# A helical minibinder against a ubiquinone biosynthesis O-methyltransferase

We start with an 83-residue, three-helix binder that lays its second helix against a ubiquinone biosynthesis O-methyltransferase from Actinomycetes, possibly just one domain of that enzyme. Nobody has measured binding here; every structure and effect is a computed prediction.

The target sequence: MDEPWNHNVHYHPLVVGFVPDGCGRALDVGCGDGTLIRKLAARARDVTGVDRSPEMIAAARARCGDLPHARFAETDFPGTDPDLFAPGSYDFISAVAVLHHLDLPSALRAMAGLLAPGGRLAIIGLARTASPLDWVLGAAQFPAVRVVDALHGGARTAAAMPVRDPREPWSEVRRTSRRVLPGSRFRRHLLWRYSLLWQKP

The starting binder: DAARRAILDTGRRLFDRLSAYFERGLEKFSPPMLEFYIDAIDLEIDIPEDLYGDDDADRAEKEETLAEAEEARERAEEELDRR

The two are predicted to dock like this:
Amino acid sequence: MDEPWNHNVHYHPLVVGFVPDGCGRALDVGCGDGTLIRKLAARARDVTGVDRSPEMIAAARARCGDLPHARFAETDFPGTDPDLFAPGSYDFISAVAVLHHLDLPSALRAMAGLLAPGGRLAIIGLARTASPLDWVLGAAQFPAVRVVDALHGGARTAAAMPVRDPREPWSEVRRTSRRVLPGSRFRRHLLWRYSLLWQKP
Amino acid sequence: DAARRAILDTGRRLFDRLSAYFERGLEKFSPPMLEFYIDAIDLEIDIPEDLYGDDDADRAEKEETLAEAEEARERAEEELDRR
């Protein structure tokens, strides 16, 4: 019933806030158990969640079973199903904590291709702590992260600096986003996340 | 609550010191250093967003801090784009 807070949910308001007024179709890539889809359904006429995990899709259908305009599909992304992945067919696309599992330039190009002109993309992702400057920024935020976790009753050790799992370092994510999505806005956030916001011309 | 204010105060002091250092001449810094400055600004923006309370004094301080940080970010981004 109540949604427990976690480090990805923390950024759902940023994602939802970027949904365009009068949004027709929204896509959530890597939708998991549908927590974000439920929030997007309040803002878009139709919402679609895709995830490669059949367990997550089953959970998402159960969570969102009362929402007639929410649909879910077990599929890879990028994918080929023309009912899900027609060019220019979405007004909004989100991806939270999923991009580090995908080929970054290919995933960004696929998302850009699915957006209608004027459509918006909101990504919350992780990047690898690689350079000495990345380590400085990664370590300097620990006191603030401790306070944020305490405000939500969370475990402090759960907020680990990502040094291994994300394949792309911070500089590569920034560079790729500028190249593939000209005019996008890349920002660092607490909890070792970034946001990447883009409106398709 | 005391920890919250200490983080906010420290963050503002660090931002002021970074800004003083970089704003003497953004053109003399390499792209990786400008990216570091932008990233540090972004974390300074994020801290007030998460930690300020709702009273009138906190709102005013938050708005001033965010406006200063966004302006600094924009200047650094413009310099980086020139490269």
């Amino acid at each position: 019933m109540d949604e427990p807070w976690n480090h990805n949910v923390h950024y759902h308001p940023l994602v939802v806030g970027f949904v365009p007024d009068g949004c027709g179709r929204a896509l959530d890539v890597g939708c998991g158990d549908g927590t974000l889809i439920r929030k997007l359904a309040a803002r878009a006429r139709d919402v679609t969640g895709v995830d490669r995990s059949p367990e997550m899709i089953a959970a998402a259908r159960a969570r969102c079973g009362d929402l007639p305009h929410a649909r879910f599909a077990e599929t890879d992304f990028p994918g080929t199903d023309p009912d899900l992945f027609a060019p220019g067919s979405y007004d909004f696309i989100s991806a939270v904590a999923v991009l580090h599992h995908l080929d970054l330039p290919s995933a960004l190009r696929a998302m850009a291709g699915l957006l209608a002109p004027g459509g918006r993309l909101a990504i919350i992702g992780l990047a690898r702590t690689a350079s000495p400057l990345d380590w400085v920024l990664g370590a300097a935020q620990f006191p603030a992260v401790r306070v944020v976790d305490a405000l939500h009753g969370g475990a402090r050790t759960a907020a680990a600096m990502p040094v291994r799992d994300p394949r792309e370092p911070w500089s590569e994510v920034r560079r790729t986003s500028r190249r593939v999505l000209p005019g996008s806005r890349f920002r660092r956030h607490l909890l070792w996340r970034y946001s990447l916001l883009w409106q398709k011309p | 609550d005391a920890a919250r204010r200490a983080i906010l105060d420290t963050g503002r002091r660090l931002f002021d010191r970074l800004s003083a250092y970089f704003e003497r001449g953004l053109e003399k810094f390499s792209p990786p250093m400008l990216e570091f400055y932008i990233d540090a600004i972004d974390l300074e923006i994020d801290i007030p967003e998460d930690l300020y309370g709702d009273d009138d004094a906190d709102r005013a301080e938050k708005e001033e801090t965010l406006a200063e940080a966004e302006e600094a970010r924009e200047r650094a981004e413009e310099e980086l784009d020139r490269r």

Along binder helix 2, Phe36, Leu43 and Ile47 meet a hydrophobic surface that includes target Leu133, Leu137, Ala144 and Leu190. Binder Asp39 and Asp42 pair with target arginines, as do Glu70, Glu77 and Asp81 on helix 3. From helix 1, binder Ile7 reaches target Pro143 and Ala144.

Every edit is in the binder, and each mutant is compared with the reference, the best design so far.

## Along helix 2

Glu35Asp with Phe36Ile gets a strongly unfavorable call for predicted binding. In the reference, Glu35 lies against target Arg174, and the Phe36 ring covers target Leu133, Val136 and Leu137. The mutant cannot be placed reliably, so we have no new contacts to read. Losing the ring is a plausible cause, but both side chains have changed.

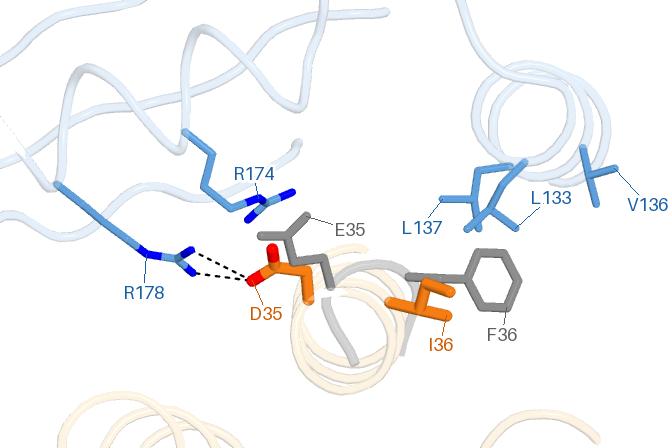
Phe36Ile and Glu35Asp near target Leu133, Val136, Leu137 and Arg174, with old side chains gray, new ones orange and target residues blue. In every panel, a dashed line is a polar contact in that particular model; the text goes by what most predictions agree on, which may be fewer bonds.

Consider Glu44Leu with Asp50Glu. Predicted affinity rises sharply, and this mutant becomes the reference. Position 44 makes no lasting contact with the target in either form. Asp50 only grazes the target, whereas Glu50, one methylene longer, hydrogen-bonds to target His10 and rests against both it and Val148. Extra reach is the likely explanation, though Leu44 may contribute.

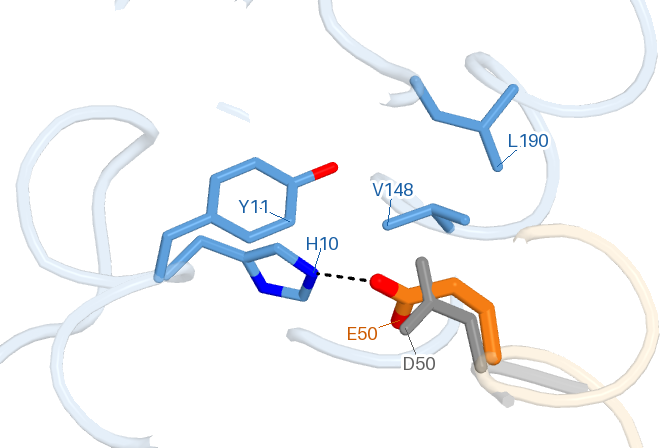
Asp50Glu beside target His10, Tyr11, Val148 and Leu190.

Here's the deal with Asp42Glu plus Glu50Asp: it is predicted to bind much worse. Asp50 keeps the hydrogen bond to target His10 but loses the close fit against His10 and Val148. Glu42 adds a salt bridge to target Arg174, while binder Glu35 leaves that arginine and binder Arg73 loses its hold on target Phe186 and Arg187.

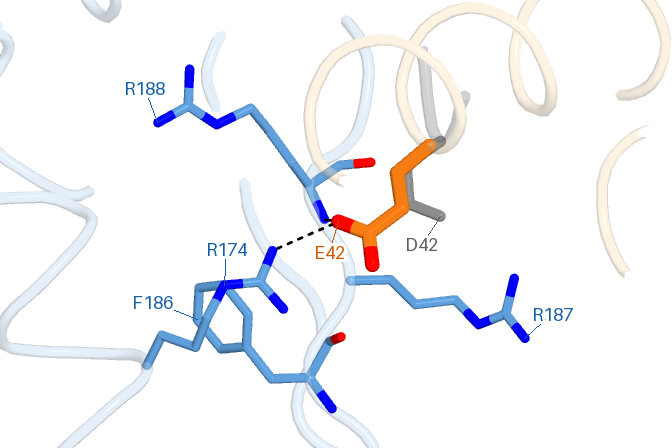
Asp42Glu among target Arg174, Phe186, Arg187 and Arg188.

My reading of the prediction is that Ala40Val with Glu50Asp greatly weakens binding. Alanine and valine alike just brush target Leu137, and Asp50 again keeps only its hydrogen bond to target His10. The shared edit in these last two mutants suggests that the glutamate's snug fit matters beyond that bond.

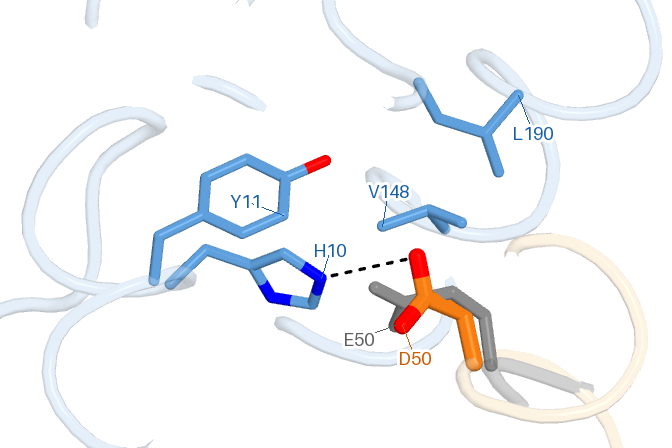
Glu50Asp with target His10, Tyr11, Val148 and Leu190.

Once Glu35Leu and Phe36Val are made, the modelled interaction is badly undermined. Leu35 still lies against target Arg174, but offers it no negative charge. Val36 reaches target Leu133 and falls short of Val136 and Leu137. Binder Asp39 and Ile47 also lose touch with target Leu137 and Ala144, respectively, as if the helix sits less closely.

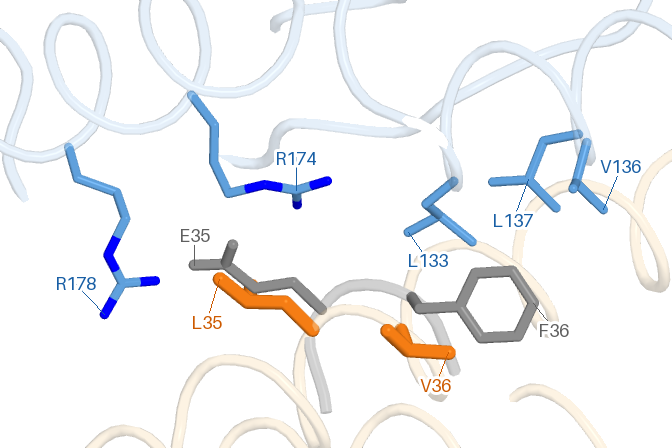
Phe36Val and Glu35Leu near target Leu133, Val136, Leu137 and Arg174.

## Helices 2 and 3 and the target's arginines

For Phe36Val with Glu70Asp, the computed call is unfavorable. Val36 again keeps only target Leu133, and binder Asp39 and Ile47 lose the same contacts. The shorter Asp70 gives up the salt bridge to target Arg187, which binder Asp46 and Glu49 now engage. The recurring losses point toward the missing ring.

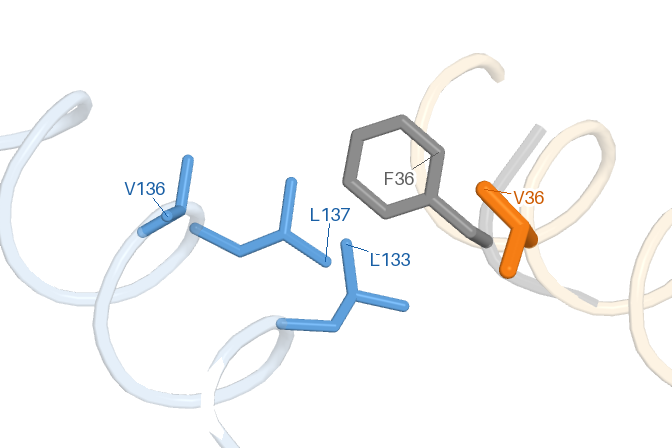
Phe36Val facing target Leu133, Val136 and Leu137.

Take Asp42Glu with Arg73Tyr. Predicted affinity is lowered. Glu42 again reaches target Arg174, and binder Glu35 again loses it. Tyr73 removes a positive charge from beside target Arg187, which might seem helpful, but it also forfeits the arginine's close contact there and its hydrogen bond to the backbone of target Phe186. Either edit could be responsible.

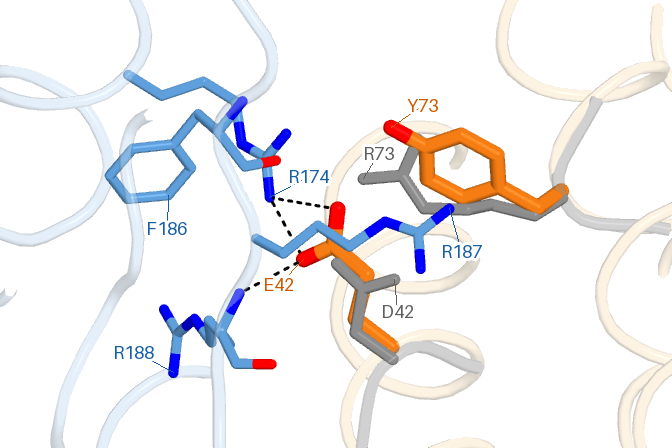
Asp42Glu and Arg73Tyr beside target Arg174, Phe186, Arg187 and Arg188.

The story with Glu50Arg plus Glu77Pro is much worse predicted binding. Arg50 leans on target Tyr11, abandoning His10 and Val148. Pro77 loses the salt bridge to target Arg178, and a proline, lacking a backbone amide hydrogen, may also disturb helix 3.

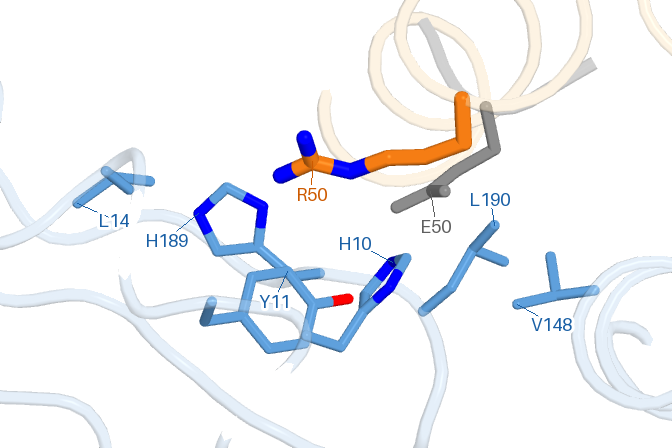
Glu50Arg near target His10, Tyr11, Val148 and Leu190.

## The rim and center of the interface

I expect from the model that Met33Leu with Glu49Lys strengthens binding, and this mutant becomes the reference. Position 33 only skims target Leu133 before and after, and position 49 holds no stable contact. Binder Ile7 newly meets target Val147, but the edited residues' own contacts don't explain the gain.

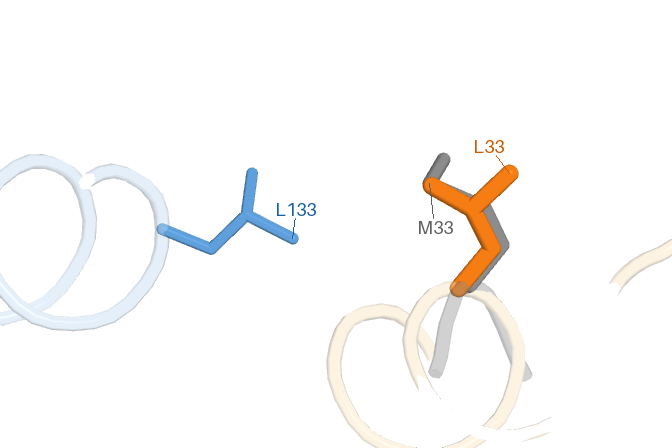
Met33Leu next to target Leu133.

With Phe36Thr and Asp39Trp in place, the predicted interaction is weakened. Thr36 keeps target Leu133 but loses Leu137. Trp39 spreads over a broad area, including target Trp170 and Phe186, yet gives up the aspartate's salt bridges to target Arg174 and Arg188. Binder Asp42 also loses its bridge to target Arg187. The added bulk apparently cannot make up for these losses.

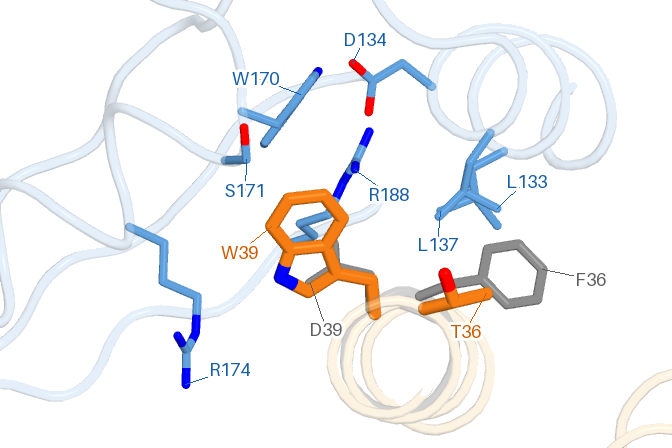
Asp39Trp and Phe36Thr among target Leu133, Leu137, Trp170, Arg174 and Arg188.

Arg24Pro with Ile41Val comes out neutral for predicted binding, so the reference stays. Neither position, on helices 1 and 2 respectively, engages the target before or after, which may be why even a proline passes.

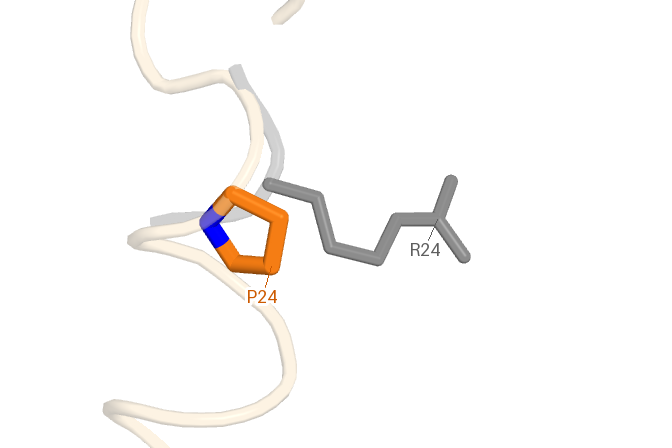
Arg24Pro, with no target residue near enough to draw.

Now consider Glu35Val with Glu50Arg. Computed affinity drops steeply. Val35 stays against target Arg174, without the complementary charge. Arg50 touches target His10, Tyr11 and Leu190, but lacks the glutamate's hydrogen bond and its contact with target Val148. Both edits remove an acid, and we cannot separate their effects.

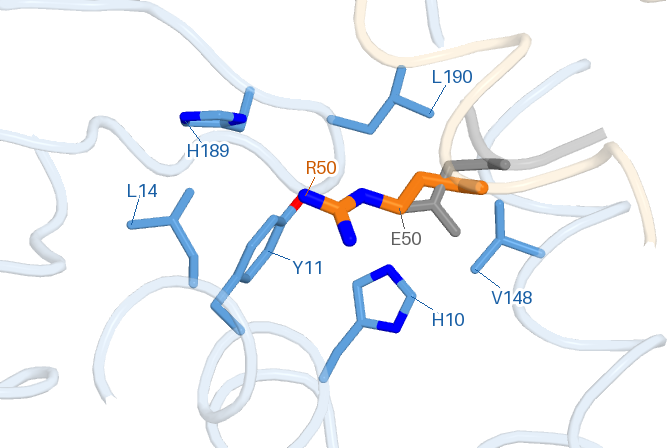
Glu50Arg alongside target His10, Tyr11, Val148 and Leu190.

As for Glu35Asp plus Asp81Arg, it is predicted to bind about the same, and we keep the reference. Asp35 forms salt bridges with target Arg174 and Arg178, while Arg81 loses the bridge to Arg178, so the edits may offset each other. Since aspartate can be accommodated at 35, suspicion for our first mutant falls more heavily on Phe36Ile.

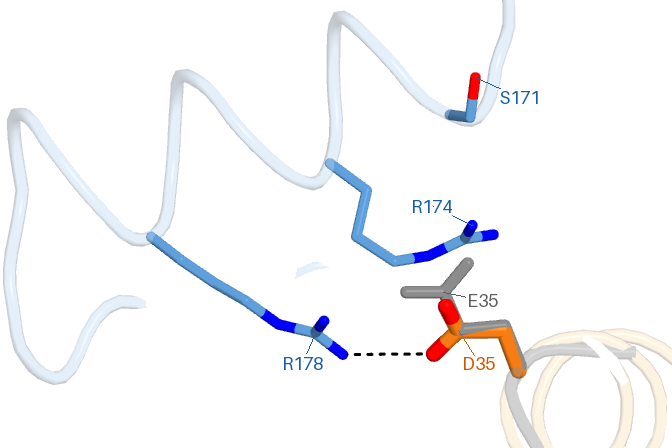
Glu35Asp near target Ser171, Arg174 and Arg178.

My expectation from the model is that Phe36Tyr with Ile38Val weakens binding. Tyr36 meets target Leu133 and Leu137 just as phenylalanine does, and position 38 stays at the fringe of target Arg174. Binder Asp39 loses contact with target Leu137. A hydroxyl may suit this oily patch poorly, although the contacts leave the cause open.

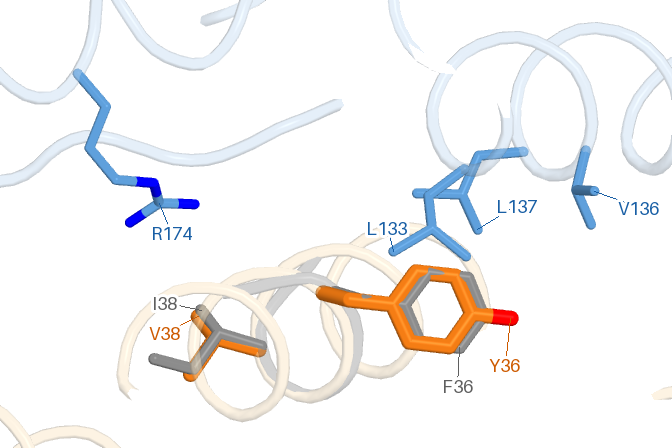
Phe36Tyr and Ile38Val with target Leu133, Val136, Leu137 and Arg174.

Make Asp39Val and Leu43Gln, and the predicted interaction is severely undermined. In the reference, Asp39 bridges target Arg174 and Arg188, and Leu43 nestles among target Leu137, Arg188, His189 and Leu190. The mutant has no dependable docking position. Presumably it suffers from putting a nonpolar group beside charges and a polar one against leucines.

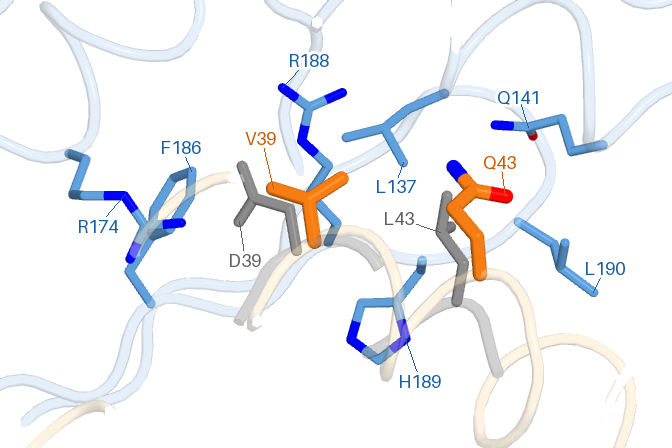
Leu43Gln and Asp39Val, laid onto the reference pose, near target Leu137, Arg174, Arg188 and Leu190.

## The edges of the binding face

The computed verdict on Pro48Ala with Ala67Val is neutral, and neither edit is kept. Both positions remain free of persistent target contacts. Binder Phe36 picks up target Val136, and binder Ile47 picks up target Leu190, without evident benefit.

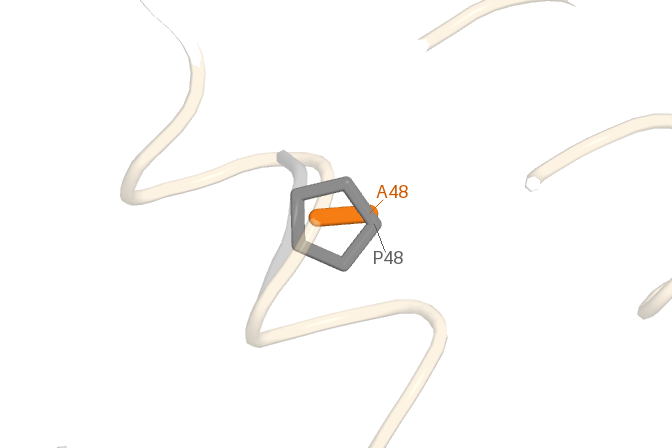
Pro48Ala, with no target residue within drawing range.

Consider Glu35Tyr with Asp81Gln. Predicted affinity is far lower, and the model finds no trustworthy placement. The reference has Glu35 against target Arg174 and Asp81 paired with target Arg178. The earlier mutant that lost Asp81 but kept an acid at 35 held its ground, so removing both charges, or adding tyrosine's bulk, may be the problem.

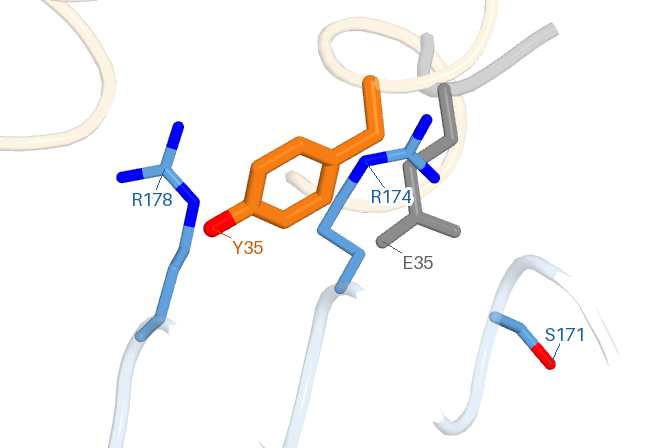
Glu35Tyr beside target Ser171, Arg174 and Arg178.

## The whole interface

The best design carries Met33Leu, Glu44Leu, Glu49Lys and Asp50Glu. It is predicted to bind far better than the start, with a confidently modelled interface.

Its sequence: DAARRAILDTGRRLFDRLSAYFERGLEKFSPPLLEFYIDAIDLLIDIPKELYGDDDADRAEKEETLAEAEEARERAEEELDRR

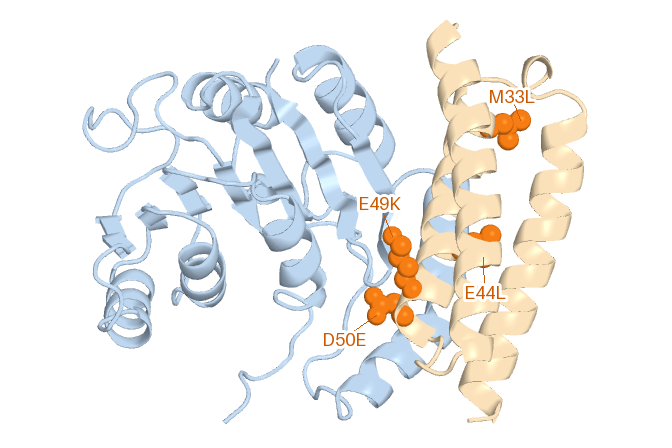
The final complex, with the target pale blue, the binder pale orange and side chains that differ from the start as orange spheres.

What does this target want? Since the edits come in pairs, lessons about single positions are inferences. The predictions favor a helix with phenylalanine at 36 and leucine at 43 over the target's leucines, and glutamate at 50, long enough to fit against target His10 and Val148.

They also favor acids facing the target's arginines: glutamate or aspartate at 35, and aspartate at 39 and 42. Binder Asp46, never edited, hydrogen-bonds to target His189 and the Leu190 backbone. On helix 3, Glu70, Arg73 and Glu77 look worth keeping, while Asp81 seems more negotiable.

The predictions argue against smaller or more polar residues at 36, aspartate or arginine at 50, glutamate at 42, and stripping the charge from 35 or 39, even when the replacement touches more of the target.